Reading a nanobody interface on a DUF4258 domain, one mutation at a time

The target is a DUF4258 domain-containing protein from Chloroflexota, and the binder is a nanobody, a single-domain antibody. Both are numbered sequentially along the chain shown, so the nanobody numbers are not from an antibody scheme.

Target sequence: MTWEEIKLQVSNEAKQLLEERHILEDEVRQVIHHAETEGEKLYLPDENRYLAKLGIGKATFYVEYSIEDGNYIVRSAYAHKAEIKG
Starting nanobody: QVQLQESGGGLVQAGGSLRLSCAASGSISSLSVWTWYRQAPGKQREWVATMFSFGATYYASSVEGRFTLSRDNAKNTVYLQMNSLKPEDTAVYYCNLLDGDGEYWGQGTQVTVSS

Predicted structure:
């Protein structure tokens, strides 16, 4: 599965947040794809909710999401422009 | 400029507990993101826990239910309470802070869990 094949569901609230923060849905797809293929994600206890991150360009993107019936429900996203060092 | 200081690491028997601290010197914003990573010898760095936006906390499945991330805003400090420790928790634990455009790392603190 490629990142372009990630099926997002984006609520009206999440759409507003992405627009306000200038985050593209394709960036969200890339972040979720990385989390799901590499297993690099965190969990919110007792909830169907995950946190993923990925560096794209000069920013680190964080995406909070849920999984339902093969769809990825976008809850929130945040971009942090930072110098990433290992 | 922010500097991070980890403390609280050490040697503990399996089943025991440790509390790691990461204190920031300097001013930090209310929108900071605090993360703990760990790295065992010869392994990739593992994302362990993040306190993201407005106090929400997320954990790796391997530590969920055993580790708790918290903070004391008055001291600019986050804590990682580690309970029911296992030998596989042995690693150097690193604190990471994202604040504004800055990313800051601590020096790491060693945690060793004996069987």

Every structure and every verdict on binding here is computed; nothing has been tested at the bench.

The site on the target is a strand surface, with Y50, L51, A52, K53, Y62, E64, Y78, H80 and K81, bordered by loop residues E40 to D46 and R49. It mixes tyrosines and leucines with charged groups. In the starting model, the binder's CDR2 covers much of it: F52 packs on L51, Y62, E64 and Y78, while Y58 spans L42 to L44, R49 to L51 and E64. Y59 pairs backbone to backbone with Y43 and packs on P45. From CDR3, L98 packs on Y62 and H80. Framework residues Y37 and W47 cover K53 and its surroundings. In CDR1, L31 and V33 make no steady contact.

1. Problem: L31 has no steady partner on the target, while T50 in CDR2 packs on the target's L51. What does L31Y + T50V do? Solution: The variant is a poorer predicted binder, so the working design remains the starting one. Y31 only comes near H80, and V50 packs on L42 instead of L51. Nearby, Y58 loses Y50 and Y59 loses P45, while F54 gains Y78. The lost CDR2 packing may outweigh the gain, but the two mutations cannot be separated.

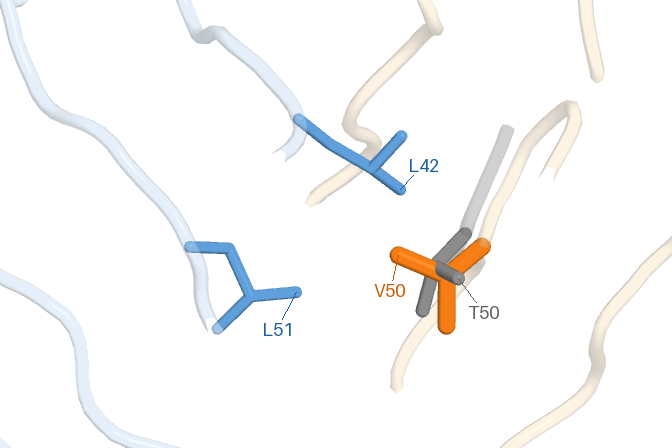
T50V in close-up, with the old side chain gray, the new one orange, and the target's L42 and L51 blue. The close-ups each come from a single predicted structure, whose polar contacts are dashed; the text goes by what most predictions agree on, which may be fewer bonds.

2. Problem: V33 sits in CDR1 without a steady target contact. What happens with a larger, aromatic side chain, V33F? Solution: The modelled interaction gets much stronger, and V33F joins the working design. F33 packs on the target's Y62 and Y78, and the binder's L31 now packs on Y78 too. The likely reason is size and aromaticity: phenylalanine offers these tyrosines a broad nonpolar surface that valine lacks.

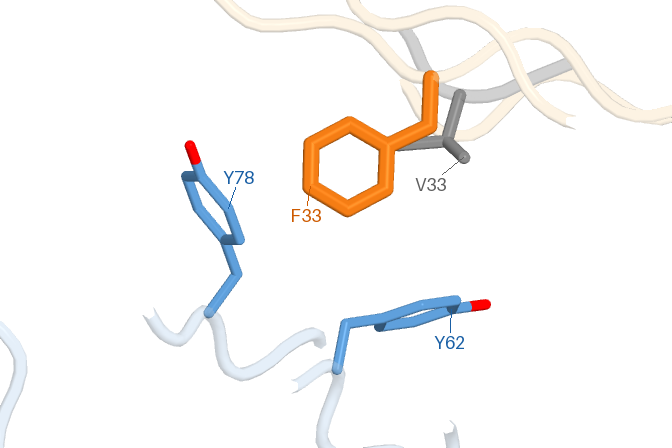
V33F beside the target's Y62 and Y78.

3. Problem: L31 now packs on the target's Y78. Does its exact shape matter, as tested by L31I? Solution: The mutation is predicted to be harmless, with affinity about the same, and the working design keeps L31. I31 has no steady target contact, so the leucine's touch on Y78 seems to contribute little.

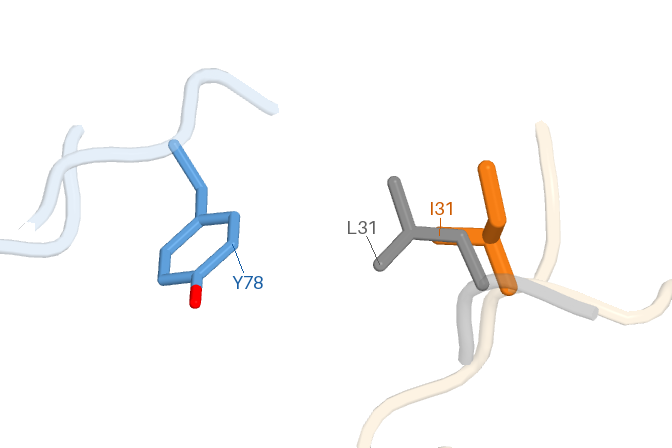
L31I near the target's Y78.

4. Problem: L31V trims the same CDR1 side chain, while Y59H changes the CDR2 residue that pairs with Y43's backbone and packs on P45. How does L31V + Y59H fare? Solution: Predicted affinity is far lower, and the working design is unchanged. The model finds no reliable placement for this variant, so its new contacts cannot be read. Histidine is smaller and more polar than tyrosine, which may suit P45 less well, but the pair does not show which mutation does the damage.

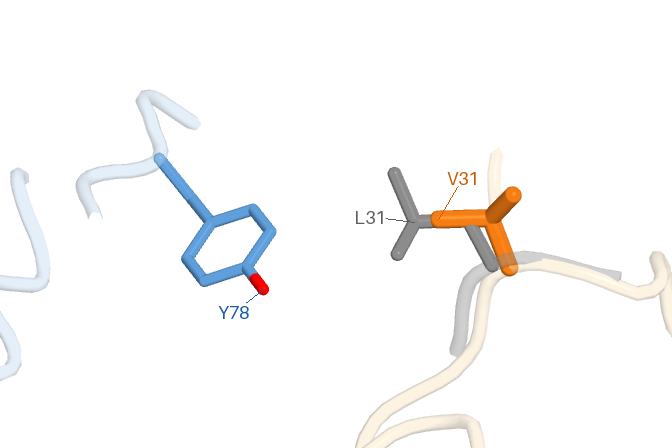
L31V laid onto the earlier design's pose, with the target's Y78.

5. Problem: Y58 packs across L42, Y43, L44, R49, Y50, L51 and E64, with hydrogen bonds to R49 and E64, and G102 in CDR3 makes a backbone hydrogen bond to H80. What if both become aspartate, Y58D + G102D? Solution: The variant is a far poorer predicted binder and is not kept. Its position on the target is no longer predicted with confidence. A plausible reason is that aspartate at 58 is too small to cover that patch and brings negative charge close to E64, though G102D may share the blame.

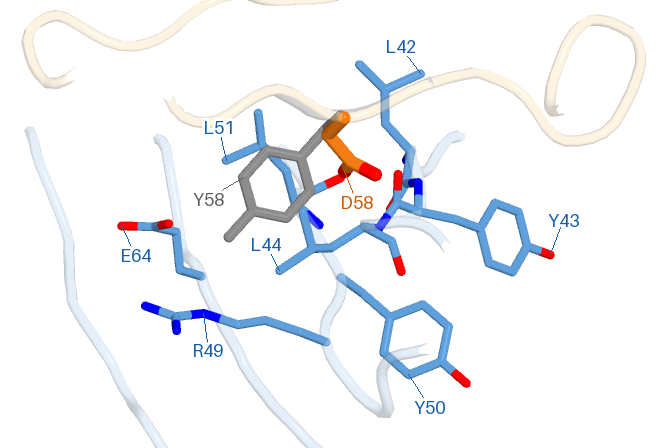
Y58D laid onto the earlier design's pose, with the target's L42, Y43, L44, R49, Y50, L51 and E64.

6. Problem: Y59 uses its backbone to pair with the target's Y43 and its ring to pack on P45. What does Y59G, which removes the side chain, do? Solution: The modelled interaction gets much weaker, so Y59 stays. The backbone pairing with Y43 survives, but the packing on P45 goes. So do two neighboring binder contacts, A56 on L44 and S61 on Y43. This wider loss of packing at the loop edge is the likely cause.

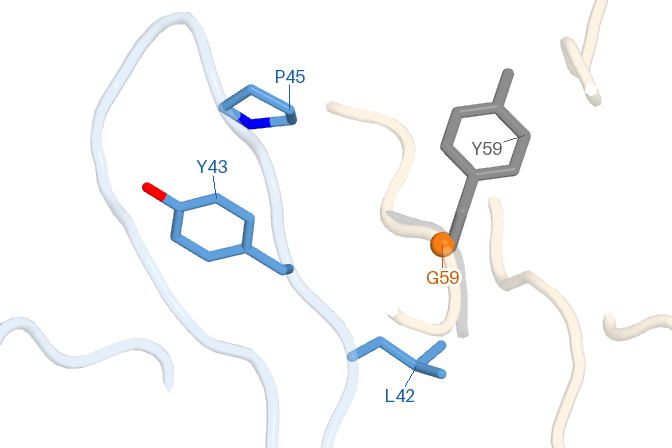
Y59G near the target's L42, Y43 and P45.

7. Problem: Y58F removes only a hydroxyl from the central CDR2 ring, while G102R puts a long, positively charged side chain into CDR3. What does Y58F + G102R do? Solution: The variant is a better predicted binder, and both mutations enter the working design. F58 keeps all of Y58's packing but loses the hydrogen bonds to R49 and E64. R102 loses the backbone bond to H80 and merely approaches that residue. Elsewhere, F52 gains Y62 and G100's backbone bonds to Y78, while F33 loses Y62 and A56 loses L44. These mixed changes do not clearly explain the gain, or which mutation brings it.

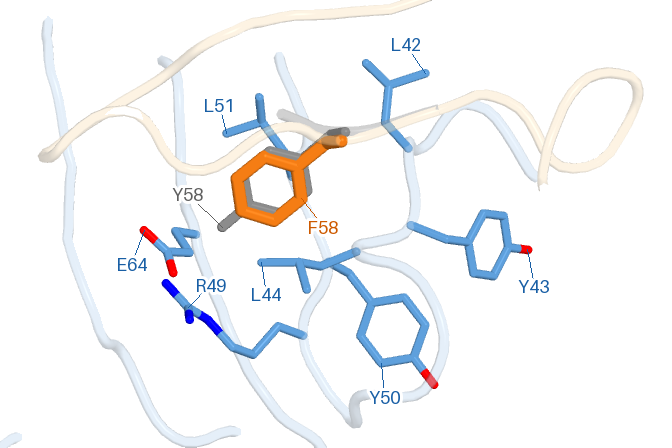
Y58F among the target's L42, Y43, L44, R49, Y50, L51 and E64.

8. Problem: F33 packs on the target's Y78, and T57 sits at the margin near Y43, L44 and P45. What follows from F33S + T57I? Solution: Predicted affinity is far lower, and the working design stands. S33 only grazes H80, and I57 remains marginal, near L44. Y59's packing on P45 and G100's backbone bond to Y78 also disappear. Serine is too small and polar to replace the phenylalanine's packing, a likely contributor, though T57I came along with it.

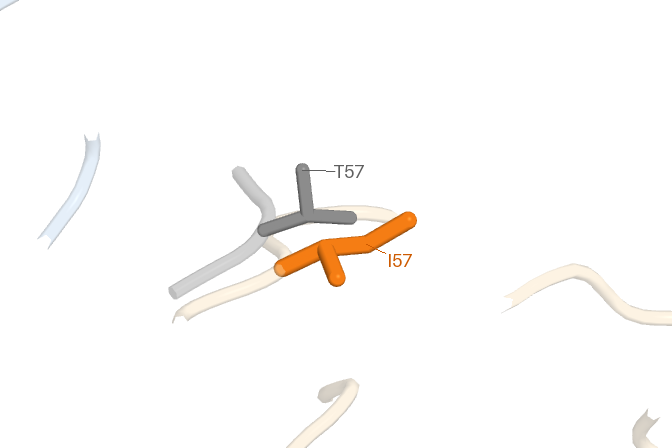
T57I, with no target residue close enough to be drawn.

9. Problem: F52 packs on L51, Y62, E64 and Y78, F58 covers the neighboring patch, and E103 in CDR3 lies near H80. Can the site take F52Y + F58P + E103D? Solution: This is predicted to be very harmful, and none of the three is kept. The model cannot settle on a binding pose. Proline has no aromatic ring to cover the patch under residue 58, a possible cause, but three simultaneous mutations leave the blame shared.

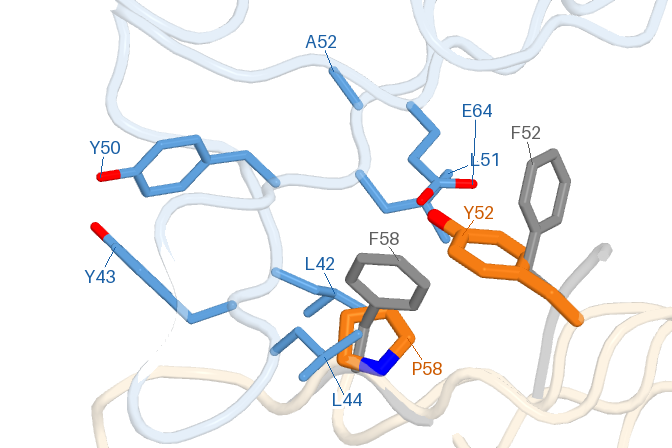
F58P and F52Y laid onto the earlier design's pose, with the target's L42, Y43, L44, Y50, L51, A52 and E64.

10. Problem: F58M swaps the ring for a flexible nonpolar chain, and L98N makes a CDR3 residue that packs on Y62 and H80 polar. How does F58M + L98N perform? Solution: The modelled interaction becomes much weaker, leaving the working design as it was. Again the predicted pose is unreliable. Methionine is nonpolar but not aromatic, so losing the ring may matter; the asparagine could equally be responsible.

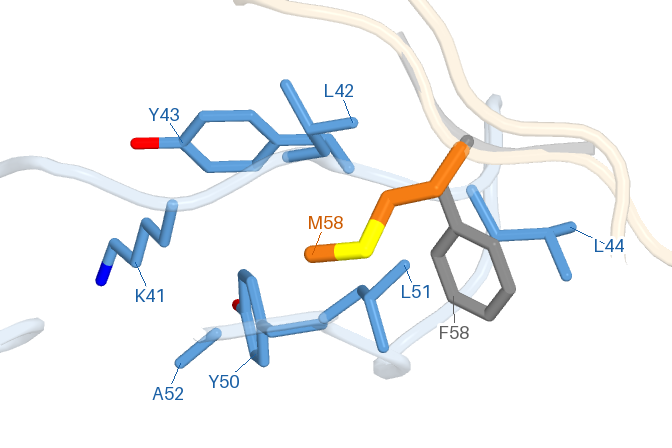
F58M laid onto the earlier design's pose, with the target's K41, L42, Y43, L44, Y50, L51 and A52.

11. Problem: L98 packs on the target's Y62 and H80. What does a smaller, negatively charged side chain do there, in L98D alone? Solution: The variant is a far poorer predicted binder, and L98 is retained. D98 gains a hydrogen bond to H80 and still packs on it, but loses Y62. The whole pose shifts, and both the binder's E64 packing on P45 and G100's backbone bond to Y78 are lost. In this setting the new polar bond seems not to pay for the disruption, though the contacts alone do not prove why.

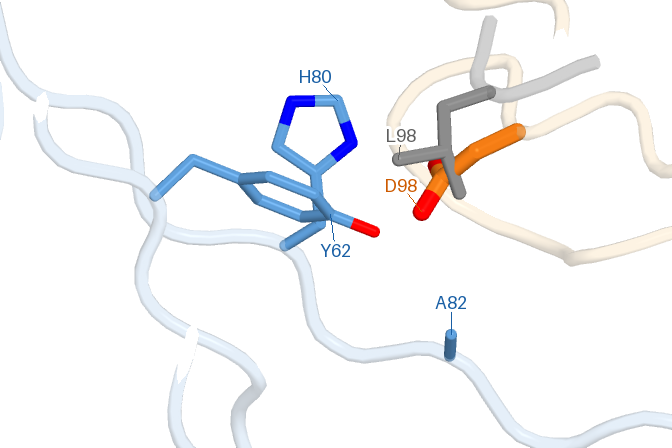
L98D near the target's Y62, H80 and A82.

12. Problem: T50 packs on L51, Y59 on P45, and L98 on Y62 and H80. What if all three change to bulky nonpolar residues, T50I + Y59I + L98F? Solution: Predicted affinity drops sharply, and the working design does not change. I50 adds L42 to its L51 contact, and I59 keeps the backbone pairing with Y43 but loses P45. F98 holds H80 but not Y62. F33 moves from Y78 to Y62 and H80, W47 gains Y62, F52 loses Y62, and the binder's E64 loses P45. Added nonpolar bulk evidently does not guarantee a better fit, but no single mutation can be blamed.

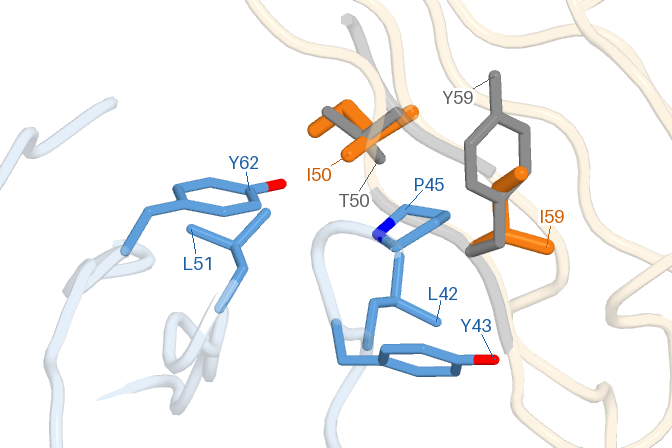
Y59I and T50I near the target's L42, Y43, P45, L51 and Y62.

13. Problem: S32 lies in CDR1 beside F33 but makes no steady target contact. Is it free to become nonpolar, as in S32I? Solution: It is predicted to be harmful, and S32 stays. I32 makes no steady contact either. F33 gains Y62 while F52 loses it, a trade that does not explain the weaker result.

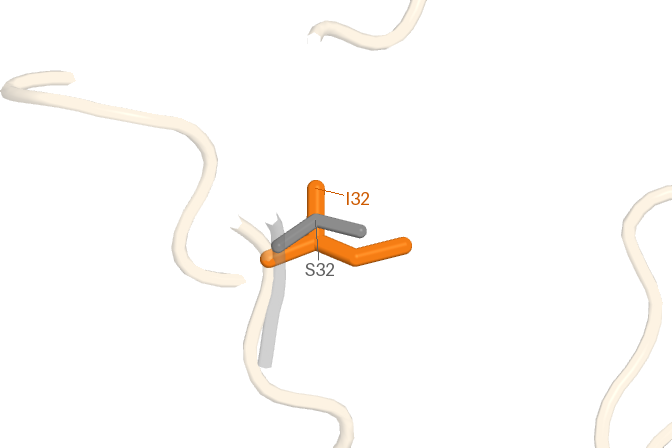
S32I, with no target residue close enough to be drawn.

14. Problem: Y59R brings positive charge to the P45 edge, L98T shortens a nonpolar side chain, and G100A adds a methyl where the backbone bonds to Y78 and H80. What does Y59R + L98T + G100A do? Solution: The modelled interaction is far weaker, and the working design holds. R59 keeps the backbone pairing with Y43 but not the packing on P45. T98 packs on H80 but not Y62, and A100 loses both backbone bonds. The pose shifts as well. These combined losses plausibly explain the decline, without singling out a culprit.

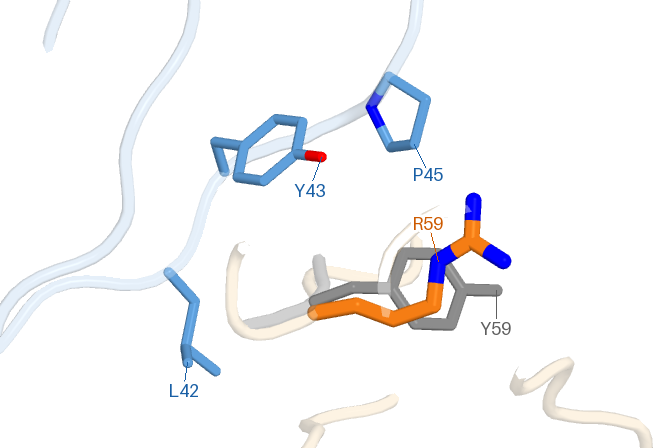
Y59R near the target's L42, Y43 and P45.

15. Problem: F52M replaces a ring with a flexible chain, F58Y restores a hydroxyl, and L98D puts a negative charge beside Y62 and H80. What happens with F52M + F58Y + L98D? Solution: The variant is a better predicted binder, and all three mutations are carried forward. M52 keeps L51, E64 and Y78 but gives up Y62. Y58 retains the full packing patch and regains a hydrogen bond to the target's E64. D98 bonds to both Y62 and H80. F33 now packs on Y62 and H80 as well as Y78, and Y37 gains a bond to K53. The binder's E64 loses P45, and G100 loses its backbone bond to Y78. The added polar bonds may help, but the gain belongs to the set.

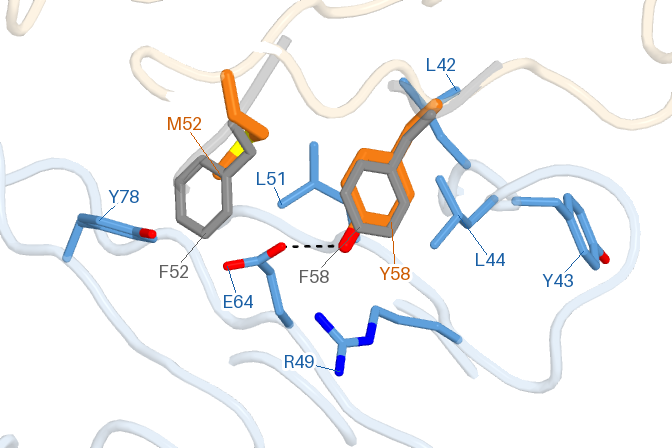
F58Y and F52M among the target's L42, Y43, L44, R49, L51, E64 and Y78.

16. Problem: F33 packs on Y62, Y78 and H80, and D98 bonds to Y62 and H80. What do a smaller residue at 33 and a longer acid at 98 do, in F33A + D98E? Solution: Predicted affinity is much lower, so both original residues stay. A33 reaches only Y62. E98 bonds to and packs on Y62 but loses H80. M52 trades E64 for Y62, W47 gains K41, and G100 loses its backbone pairing with K81. Alanine's small size probably costs packing, though the longer acid may also contribute.

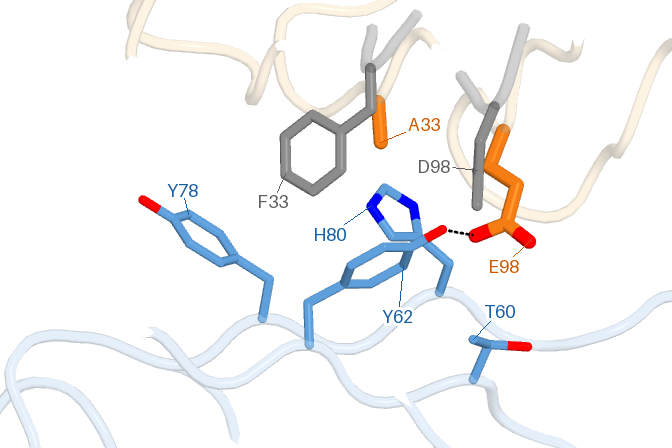
D98E and F33A near the target's T60, Y62, Y78 and H80.

17. Problem: D101 in CDR3 lies at the fringe, near the target's K81. Does exchanging its charge for a large aromatic ring, D101Y, matter? Solution: Predicted affinity is about the same, and D101 is kept. Y101 comes near K81 and E83 without packing firmly on either, which fits a position with little influence.

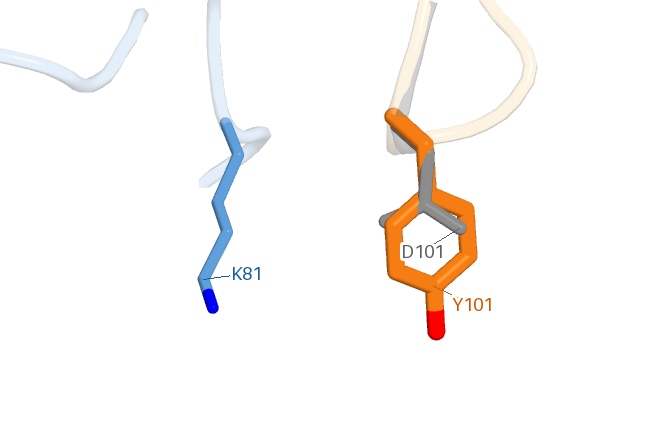
D101Y near the target's K81.

18. Problem: F54 sits close to the target's Y78, and Y59 packs on P45. How does the more polar pair F54Y + Y59S behave? Solution: It is predicted to be harmless, with no clear change, and the working design remains in place. Y54 gains packing and a hydrogen bond to the target's E64. S59 keeps the backbone pairing with Y43 but loses P45. The gain may offset the loss, though the pair cannot confirm that.

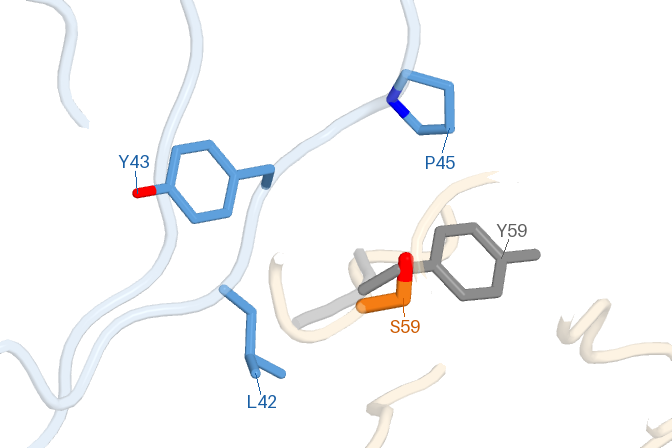
Y59S near the target's L42, Y43 and P45.

The overall best is the variant that brought in F52M + F58Y + L98D. Relative to the start it carries V33F, F52M, L98D and G102R, with position 58 back to tyrosine, and its modelled interaction is far stronger.

Final nanobody: QVQLQESGGGLVQAGGSLRLSCAASGSISSLSFWTWYRQAPGKQREWVATMMSFGATYYASSVEGRFTLSRDNAKNTVYLQMNSLKPEDTAVYYCNLDDGDREYWGQGTQVTVSS

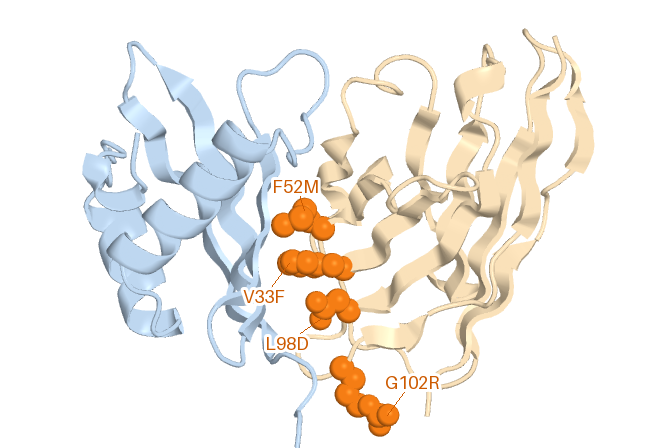
The whole final complex, target pale blue and binder pale orange, with the side chains that differ from the start as orange spheres.

What this target wants from a binder

The predictions favor a large aromatic side chain at 33, facing Y62, Y78 and H80. V33F alone brings a large gain, while variants with serine or alanine there fall far behind, albeit with a second mutation each time.

Position 58 also appears to want an aromatic ring. Tyrosine and phenylalanine both cover the patch from L42 to E64 in successful designs; aspartate, proline and methionine appear only in much weaker combinations. Negative charge beside the target's E64 looks especially risky.

Position 98 depends on its surroundings. Leucine works in the earlier designs, and aspartate works alongside F52M and F58Y, yet L98D alone is harmful in the previous background. A polar bond to Y62 and H80 is therefore worth seeking only if the surrounding packing holds. At 52, phenylalanine and methionine both serve, reaching L51, E64 and Y78.

At 59, the backbone pairing with Y43 survives several side chains, but that alone is not enough: Y59G is harmful, whereas serine is tolerated alongside F54Y. Keeping tyrosine is the cautious choice. T50, packed on L51, is also best left alone, since both combinations that alter it do worse. Framework residues Y37 and W47, never varied here, support the K53 side of the site.

Fringe positions offer more freedom, as L31I and D101Y suggest, but S32I warns that a residue without target contact can still matter. Overall, the predictions favor aromatic cover over the tyrosines and leucines, with polar groups placed where they can bond, and advise against shrinking the central side chains or adding bulk without regard to fit.